# Redesigning an antibody Fv against a Fusobacterium peptidase S26 domain-containing protein

Target sequence: MKRRDMRKKYVWFLFLILVIGTLQYKSRDYTINITRSLPLGIYHLEEASDIQLGDIVQFQLEKEKMDFLYDREYLPRIADTLLKIVAADSTNSEKIRIQNNSIFPILYIGNHNWGPILPADSKNRVVPQISLEEMKPKEGEYLLLSPVARSFDGRYWGSISKEKILKKATPILIF

Starting Fv, with heavy and light chains each numbered sequentially: VH: DVQLQESGPSLVKPSQTLSLTCSVTGDSITSRSWSWIRKFPGNRLEYMGYVTESGSAIYNPSLKSRISITRDTSKNQYYLDLNSVTTEDTATYYCANRGLRYWGQGTLVTVSA VL: DIVLTQSPATLSVTPGNSVSLSCRASQSVIAFLHWYQQKSHESPRLLIKAFGIQMSGIPSRFSGSGSGTDFTLSINSVETEDFGMYFCQQTLNFPYTFGGGTKLEIK

Structure prediction before any mutation:
Amino acid sequence: MKRRDMRKKYVWFLFLILVIGTLQYKSRDYTINITRSLPLGIYHLEEASDIQLGDIVQFQLEKEKMDFLYDREYLPRIADTLLKIVAADSTNSEKIRIQNNSIFPILYIGNHNWGPILPADSKNRVVPQISLEEMKPKEGEYLLLSPVARSFDGRYWGSISKEKILKKATPILIF
Amino acid sequence: DVQLQESGPSLVKPSQTLSLTCSVTGDSITSRSWSWIRKFPGNRLEYMGYVTESGSAIYNPSLKSRISITRDTSKNQYYLDLNSVTTEDTATYYCANRGLRYWGQGTLVTVSA
Amino acid sequence: DIVLTQSPATLSVTPGNSVSLSCRASQSVIAFLHWYQQKSHESPRLLIKAFGIQMSGIPSRFSGSGSGTDFTLSINSVETEDFGMYFCQQTLNFPYTFGGGTKLEIK
Repeated sequence: MKRRDMRKKYVWFLFLILVIGTLQYKSRDYTINITRSLPLGIYHLEEASDIQLGDIVQFQLEKEKMDFLYDREYLPRIADTLLKIVAADSTNSEKIRIQNNSIFPILYIGNHNWGPILPADSKNRVVPQISLEEMKPKEGEYLLLSPVARSFDGRYWGSISKEKILKKATPILIF
Repeated sequence: DVQLQESGPSLVKPSQTLSLTCSVTGDSITSRSWSWIRKFPGNRLEYMGYVTESGSAIYNPSLKSRISITRDTSKNQYYLDLNSVTTEDTATYYCANRGLRYWGQGTLVTVSA
Repeated sequence: DIVLTQSPATLSVTPGNSVSLSCRASQSVIAFLHWYQQKSHESPRLLIKAFGIQMSGIPSRFSGSGSGTDFTLSINSVETEDFGMYFCQQTLNFPYTFGGGTKLEIK
């Protein structure tokens, strides 16, 4: 009877593996945002084949830039991707401008205010600064931003290529 | 370009099931999430639900006991089934992608005895 | 569910003049608020995405503004092709909900 008990445990173990595998497959439709540059919550993921202005995209940066985010604690180490808004592509790259008539430079795309470009983070550490040329996306590139004033985004790392974009995202349940 | 086309009956009797088909061209049914929207007389729009890229369905809670959204990947189609309809289900029904960028032309379904 | 209240229900305007359409949410939607146009016998057309971002191919006279609970669609120098229904939609939380619409008509 001990062999029959071992068979029941083996069948239960295989069932659990199948359930976990099914959940992982279905979870490919969703992600949880745990960073504050966009609202915390559950987001739906879609194929990134038709990326347009205003889409929220899930992406990764190169290893060196990802390591910088982790070391600065801008991104928790359990998160391997980022969510930001497609603020510019090649069709509106010439509308990107910096307005210097306030305490900090203000990033505009046309008339849309994307907030300040800050010299330091909330712990007074110097943040990278880039040229306007590095922000302007070329064909197949995107400037990814968040409207949160302290968002560490494309205003500091520049435009990124489409190949870095994994999925499009939209909110389902915001906490 | 992505194109969507609704098909199905224009008249359904109360207590029956309203069944509609959306045929999708220009994209694979499995590469996106696809939704059903309806517009009532008086211009009220309702987001009914959607089917995900993995084939799961998400429903508006107001309809959860009556609604089913399914798909057939071999036909590149997805479906709406709405059970136990009443005259209050009379509306123009649209298929669309989940983000509502691409819409079908809409089909009027009247629920009448 | 998040309720969206659009006002006015009907807005009469002479072509060439500017208008503002209001959408008020029952709770904050942050900036996850979209605007759609629907002309007679047509499907809805997405004009403005969340965060006030204008869709490609939409005339520059359309702009979206607001955050939290109060949102505005502005149309500068209304043209005759602009007449029809306008709907707002929130996408913060499912079920995604629509406003009751504003009819823009010739004065």

All structures and effects on binding described here came from computation, not experiment.

## Variant 1

Carrying heavy E53A + heavy R98K + light Y96W, the antibody was predicted to bind far better than the starting design. In CDR-H2, heavy E53 had sat near the target's acidic D29 and E46; alanine removed that like-charge pairing and made no steady contact. In CDR-H3, lysine kept the arginine's hydrogen bond to target T170 and added a salt bridge to target E46. In CDR-L3, tryptophan exchanged a hydrogen bond to the target's P171 backbone for packing against its T170.

Better charge matching plausibly helped, but the pose shifted and no replacement was tested alone. All three were carried forward.

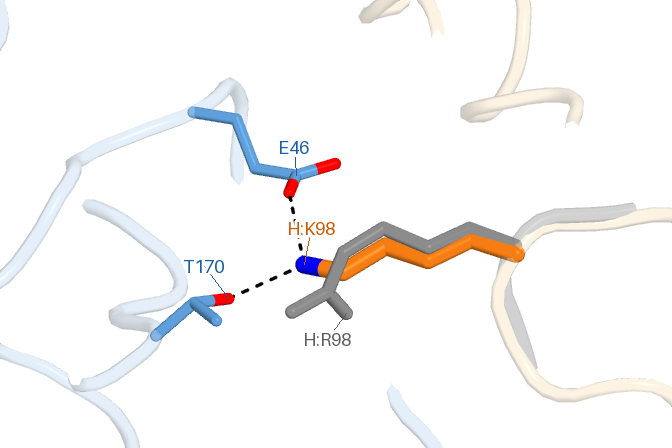
Heavy R98K with target E46 and T170, the old binder laid onto the new pose (old side chain gray, new orange, target blue). The close-ups each come from a single predicted structure, whose polar contacts are dashed; the text goes by what most predictions agree on, which may be fewer bonds.

## Variant 2

The light I30Q variant, set against the best design so far, was a far weaker binder in the prediction. This CDR-L1 isoleucine had rested against target P39 and P147, whereas glutamine reached only P39. A branched hydrocarbon probably suited these proline rings better than a polar amide. New polar contacts elsewhere did not compensate, and isoleucine stayed.

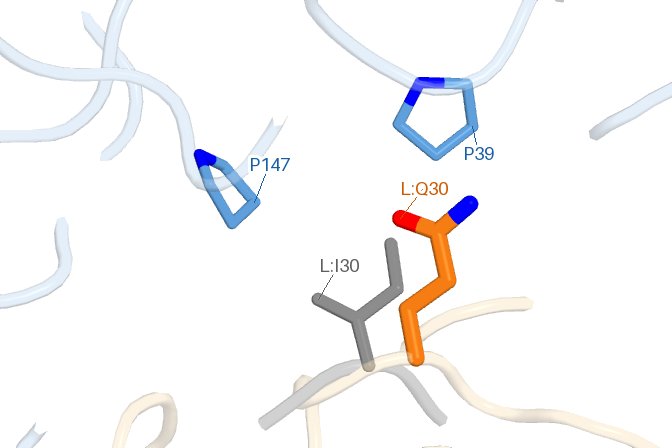
Light I30Q with target P39 and P147.

## Variant 3

The change to heavy Y50N + heavy K98T + light F51Y left the predicted hold on the target far looser and was discarded. Heavy T98 lost the lysine's links to target E46 and T170, and heavy N50, in CDR-H2, lost the tyrosine's glancing contacts. In CDR-L2, light Y51 still met target I85 but left W114 for P147 as the pose moved. The missing salt bridge was a possible cause, though not an isolated one.

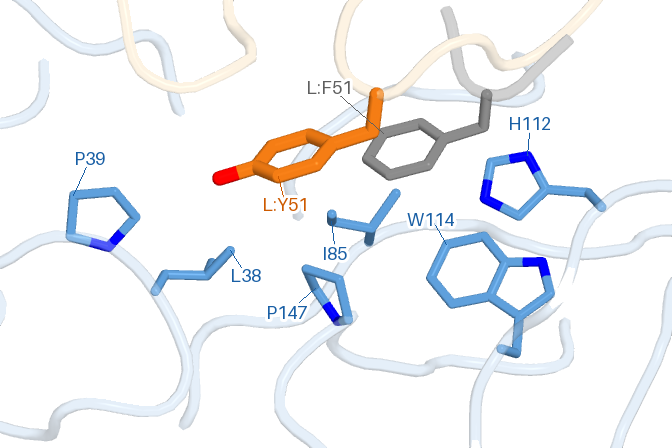
Light F51Y with target I85, H112, W114 and P147.

## Variant 4

For light K49R + light F51D + light L92E, predicted affinity was far lower than for the best design so far, and the set was dropped. No reliable pose emerged, so the new contacts were unknown. Light F51 had nestled against target I85, H112 and W114, a largely nonpolar patch that would probably accommodate aspartate poorly.

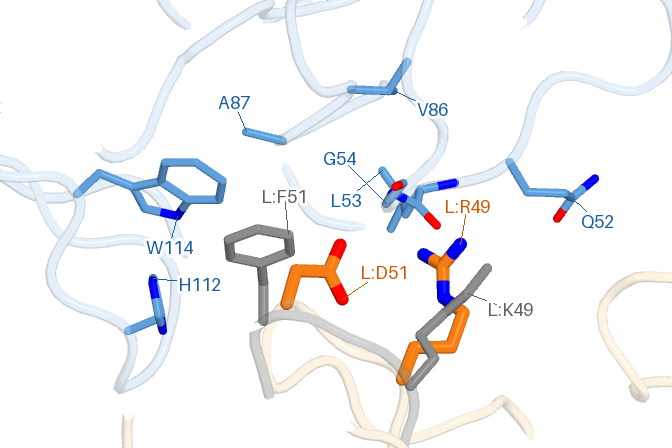
Light F51D + light K49R laid onto the earlier pose, with target L53, G54, H112 and W114.

## Variant 5

With light F51E alone, the antibody was predicted to bind far worse. Glutamate only grazed target H112, the packing against target I85 and W114 disappeared, and the pose shifted. This isolated the importance of light F51, which was retained. A carboxylate is costly to strip of water and probably could not substitute for the ring's broad nonpolar face.

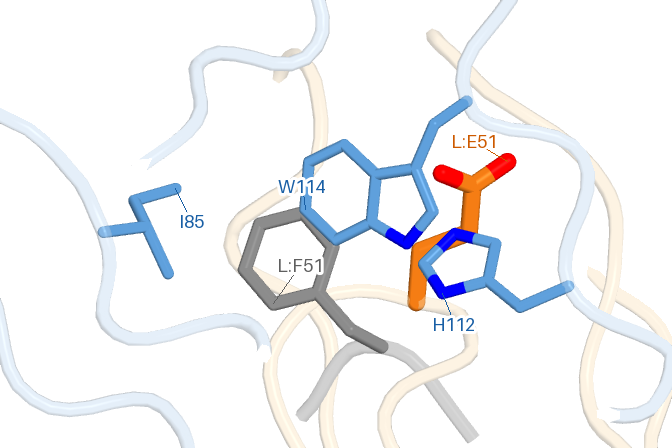
Light F51E with target I85, H112 and W114.

## Variant 6

The heavy R32Y + heavy K98H + light K49V variant was modelled as a far weaker binder and was set aside. Tyrosine in CDR-H1 gave up the salt bridge to target D50, while histidine kept contact with target T170 but lost the bridge to E46. Valine, in the light framework, lost the hydrogen bond to the target's L53 backbone. Removing positive charges opposite acidic residues probably contributed.

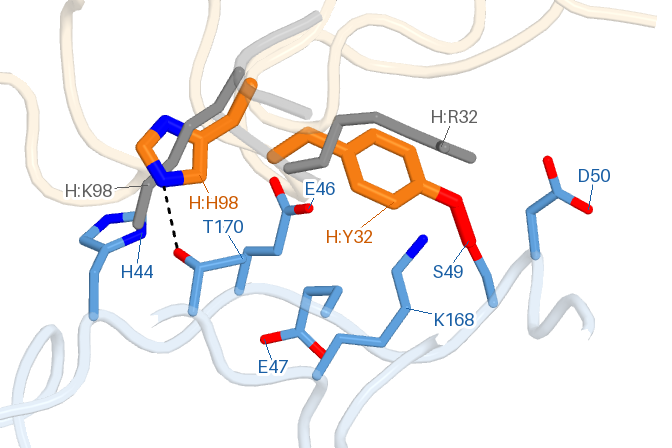
Heavy K98H + heavy R32Y with target E46, D50 and T170, the old binder laid onto the new pose.

## Variant 7

The light N93R replacement made the computed hold neither tighter nor looser. Asparagine in CDR-L3 had only brushed target I174; arginine lay against it and hydrogen-bonded to its backbone. The cost of partly burying a charge may have offset these gains. Arginine was not adopted.

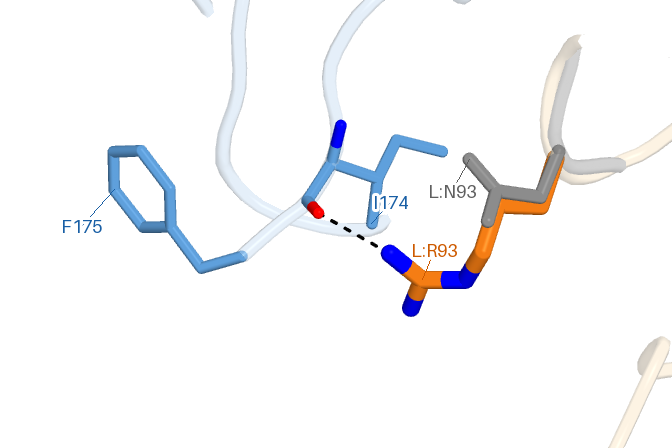
Light N93R with target I174 and F175.

## Variant 8

With light K49H + light F51L + light T91F, expected affinity was far lower, and none was kept. Light H49 bonded to the target backbone at G54 instead of L53, and light F91 in CDR-L3 reached target T170. Light L51 retained target I85 but lost W114. Leucine may have been an inadequate stand-in for the ring, although the other replacements and a shifted pose clouded that reading.

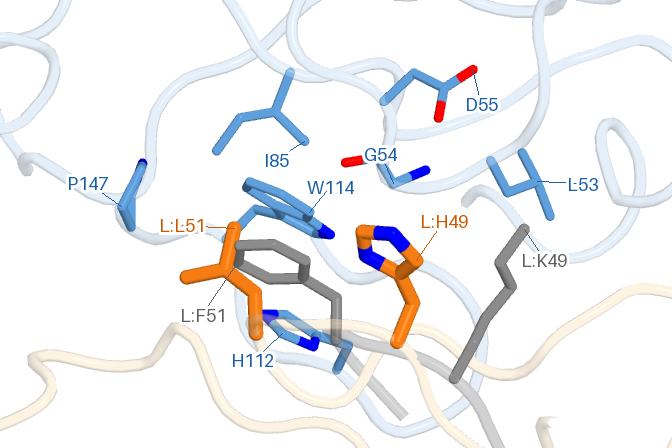
Light F51L + light K49H with target L53, G54, I85, H112 and W114.

## Variant 9

Carrying heavy I58S, the antibody was predicted to bind far worse than the best design so far. The CDR-H2 isoleucine had leaned on target H44, while the small, polar serine merely skimmed target Y30. The pose moved and light-chain contacts with target P147 and I85 vanished, suggesting that isoleucine helped seat the whole Fv. It stayed.

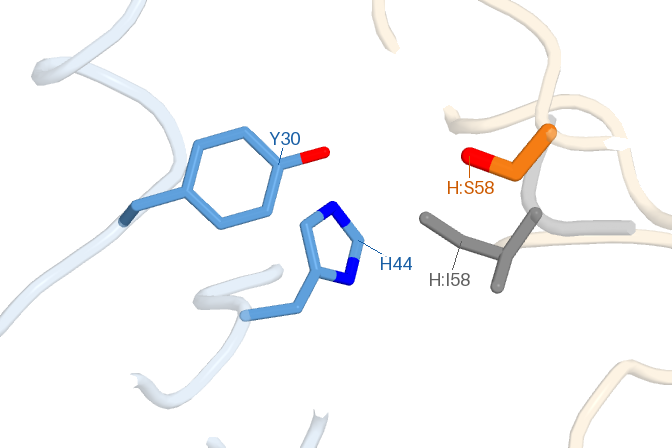
Heavy I58S with target Y30 and H44.

## Variant 10

The heavy Y50T + heavy K98N + light F32D variant was a far weaker predicted binder and was dropped. It could not be placed reliably on the target. It removed the lysine paired with target E46 and put a charge where light F32, in CDR-L1, had covered target I56 and I85. Either could have been damaging.

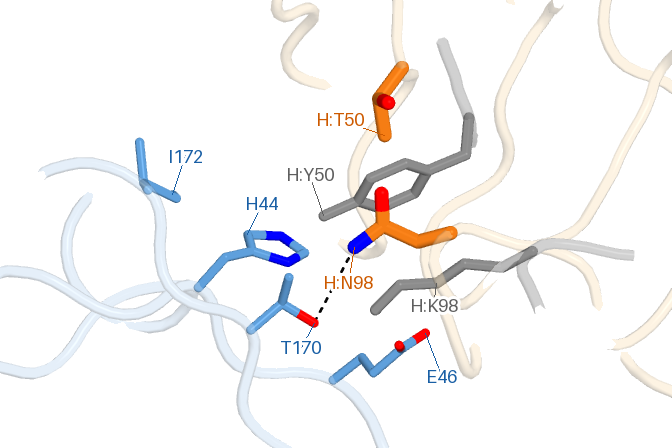
Heavy K98N + heavy Y50T with target H44, E46, T170 and I172.

## Variant 11

The light I30P replacement greatly loosened the modelled hold and was rejected. Proline scarcely reached target P39 and lost P147, and in the altered pose light F32 left target I85. Together with the glutamine result, this suggested that the position needed both nonpolar character and reach.

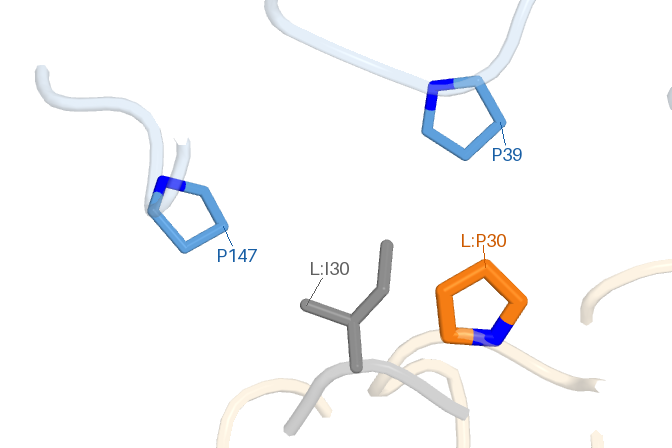
Light I30P with target P39 and P147.

## Variant 12

For heavy S31P, predicted affinity was similar to that of the best design so far. This CDR-H1 residue hydrogen-bonded to target S49 through its own backbone, and proline preserved the bond, which probably explained the tolerance. Serine remained.

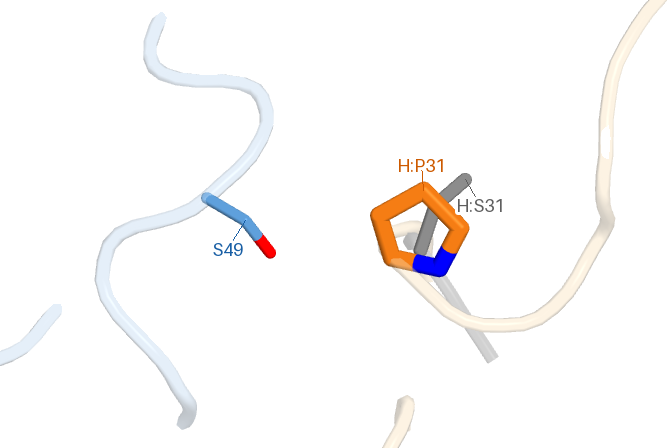
Heavy S31P with target S49.

## Variant 13

Bearing heavy I58W + light I53L + light L92F, the antibody was predicted to bind far worse, and the set was discarded. Heavy W58 kept target H44 and added Y30. The new CDR-L2 leucine still met target L53, and light F92 in CDR-L3 turned a faint touch on target P39 into packing. These contacts did not explain the loss.

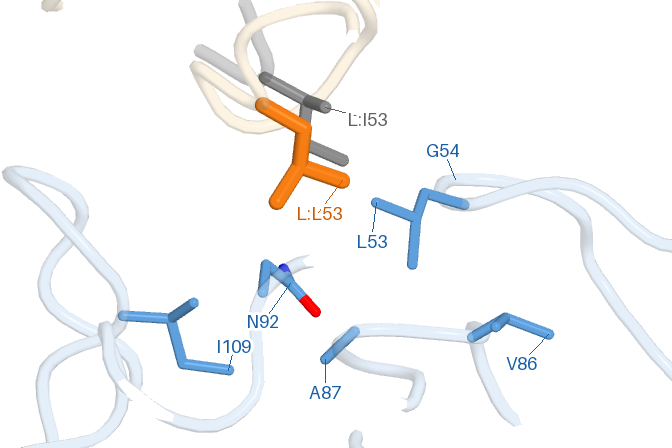
Light I53L with target L53, G54, V86 and A87.

## Variant 14

The light T91P variant was computed to be a far weaker binder, so threonine stayed. Both residues only grazed target P171, so direct contact offered no explanation. Light F32 did lose target I85, hinting that the threonine supported the arrangement of nearby loops.

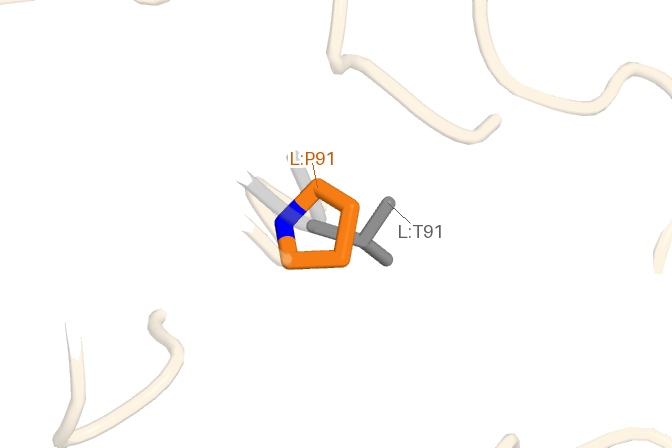
Light T91P, with no target residue near enough to draw.

## Variant 15

The light N93L replacement tightened the predicted hold and was carried forward. Where asparagine had hardly met target I174, leucine lay along target P171, I172, L173 and I174. Next door, light L92 settled against target I174 and light F94 formed a backbone hydrogen bond with target P171. Leucine apparently matched this hydrophobic strand better than asparagine or arginine had. The gain came even though heavy K98 lost its hydrogen bond to target T170 and sat near the like charge of target K168.

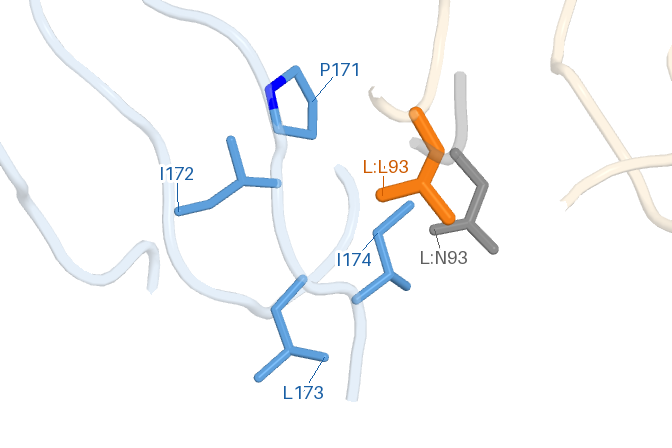
Light N93L with target P171, I172, L173 and I174.

## Variant 16

With heavy S31D, computed affinity was similar to that of the best design so far, now containing light L93. The backbone bond to target S49 survived, as it had with proline, again suggesting that the side chain mattered little. Serine was kept.

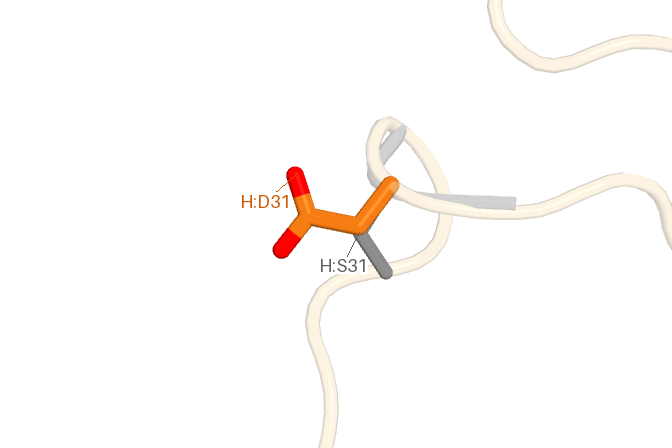
Heavy S31D, with no target residue near enough to draw.

## Variant 17

Carrying heavy Y50H + light L93Y + light F94H, the antibody was predicted to bind worse, and none was adopted. Along the target strand, light Y93 packed against only I174, and light H94 lacked the backbone bond to target P171. Heavy H50 made no lasting contact. A poorer fit to the strand was plausible, but the pose shifted and the effects could not be separated.

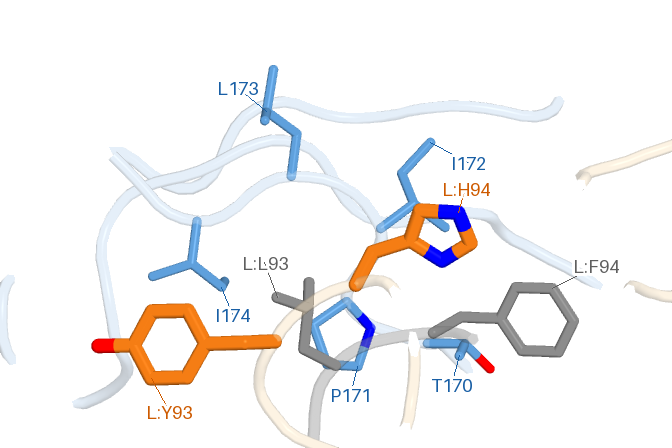
Light L93Y + light F94H with target residues T170 to I174.

## The resulting design

The best design overall was variant 15, combining heavy E53A + heavy R98K + light N93L + light Y96W. It was predicted to bind far better than the start, with a confidently modelled interface.

Final sequences: VH: DVQLQESGPSLVKPSQTLSLTCSVTGDSITSRSWSWIRKFPGNRLEYMGYVTASGSAIYNPSLKSRISITRDTSKNQYYLDLNSVTTEDTATYYCANKGLRYWGQGTLVTVSA VL: DIVLTQSPATLSVTPGNSVSLSCRASQSVIAFLHWYQQKSHESPRLLIKAFGIQMSGIPSRFSGSGSGTDFTLSINSVETEDFGMYFCQQTLLFPWTFGGGTKLEIK

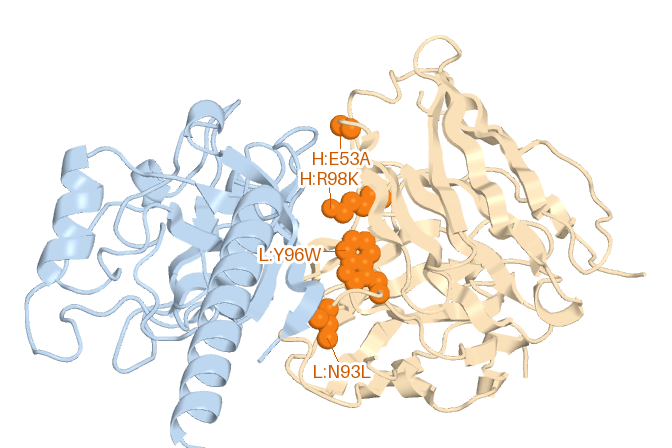
The final complex, with the target pale blue, the binder pale orange and side chains differing from the start as orange spheres.

## What the predictions favored

On the heavy chain, the predictions favored positive charges facing the target's acids: heavy R32 at target D50 and heavy K98 at target E46, with a neutral residue at heavy 53. This evidence came only from combined replacements. Heavy 58 favored isoleucine over small, polar serine against target H44, whereas heavy 31 tolerated different side chains.

On the light chain, they favored well-fitted nonpolar groups. Aliphatic light I30 met target P39 and P147, and light L93 covered the target's P171 to I174 strand. Aromatic light F32 met target I56 and I85, light F51 met target I85, H112 and W114, and light W96 met target T170.

The predictions argued against acids at light 51, glutamine or proline at light 30, proline at light 91, and combinations that removed the heavy-chain salt bridges. Added bulk or extra contacts alone did not ensure better predicted binding.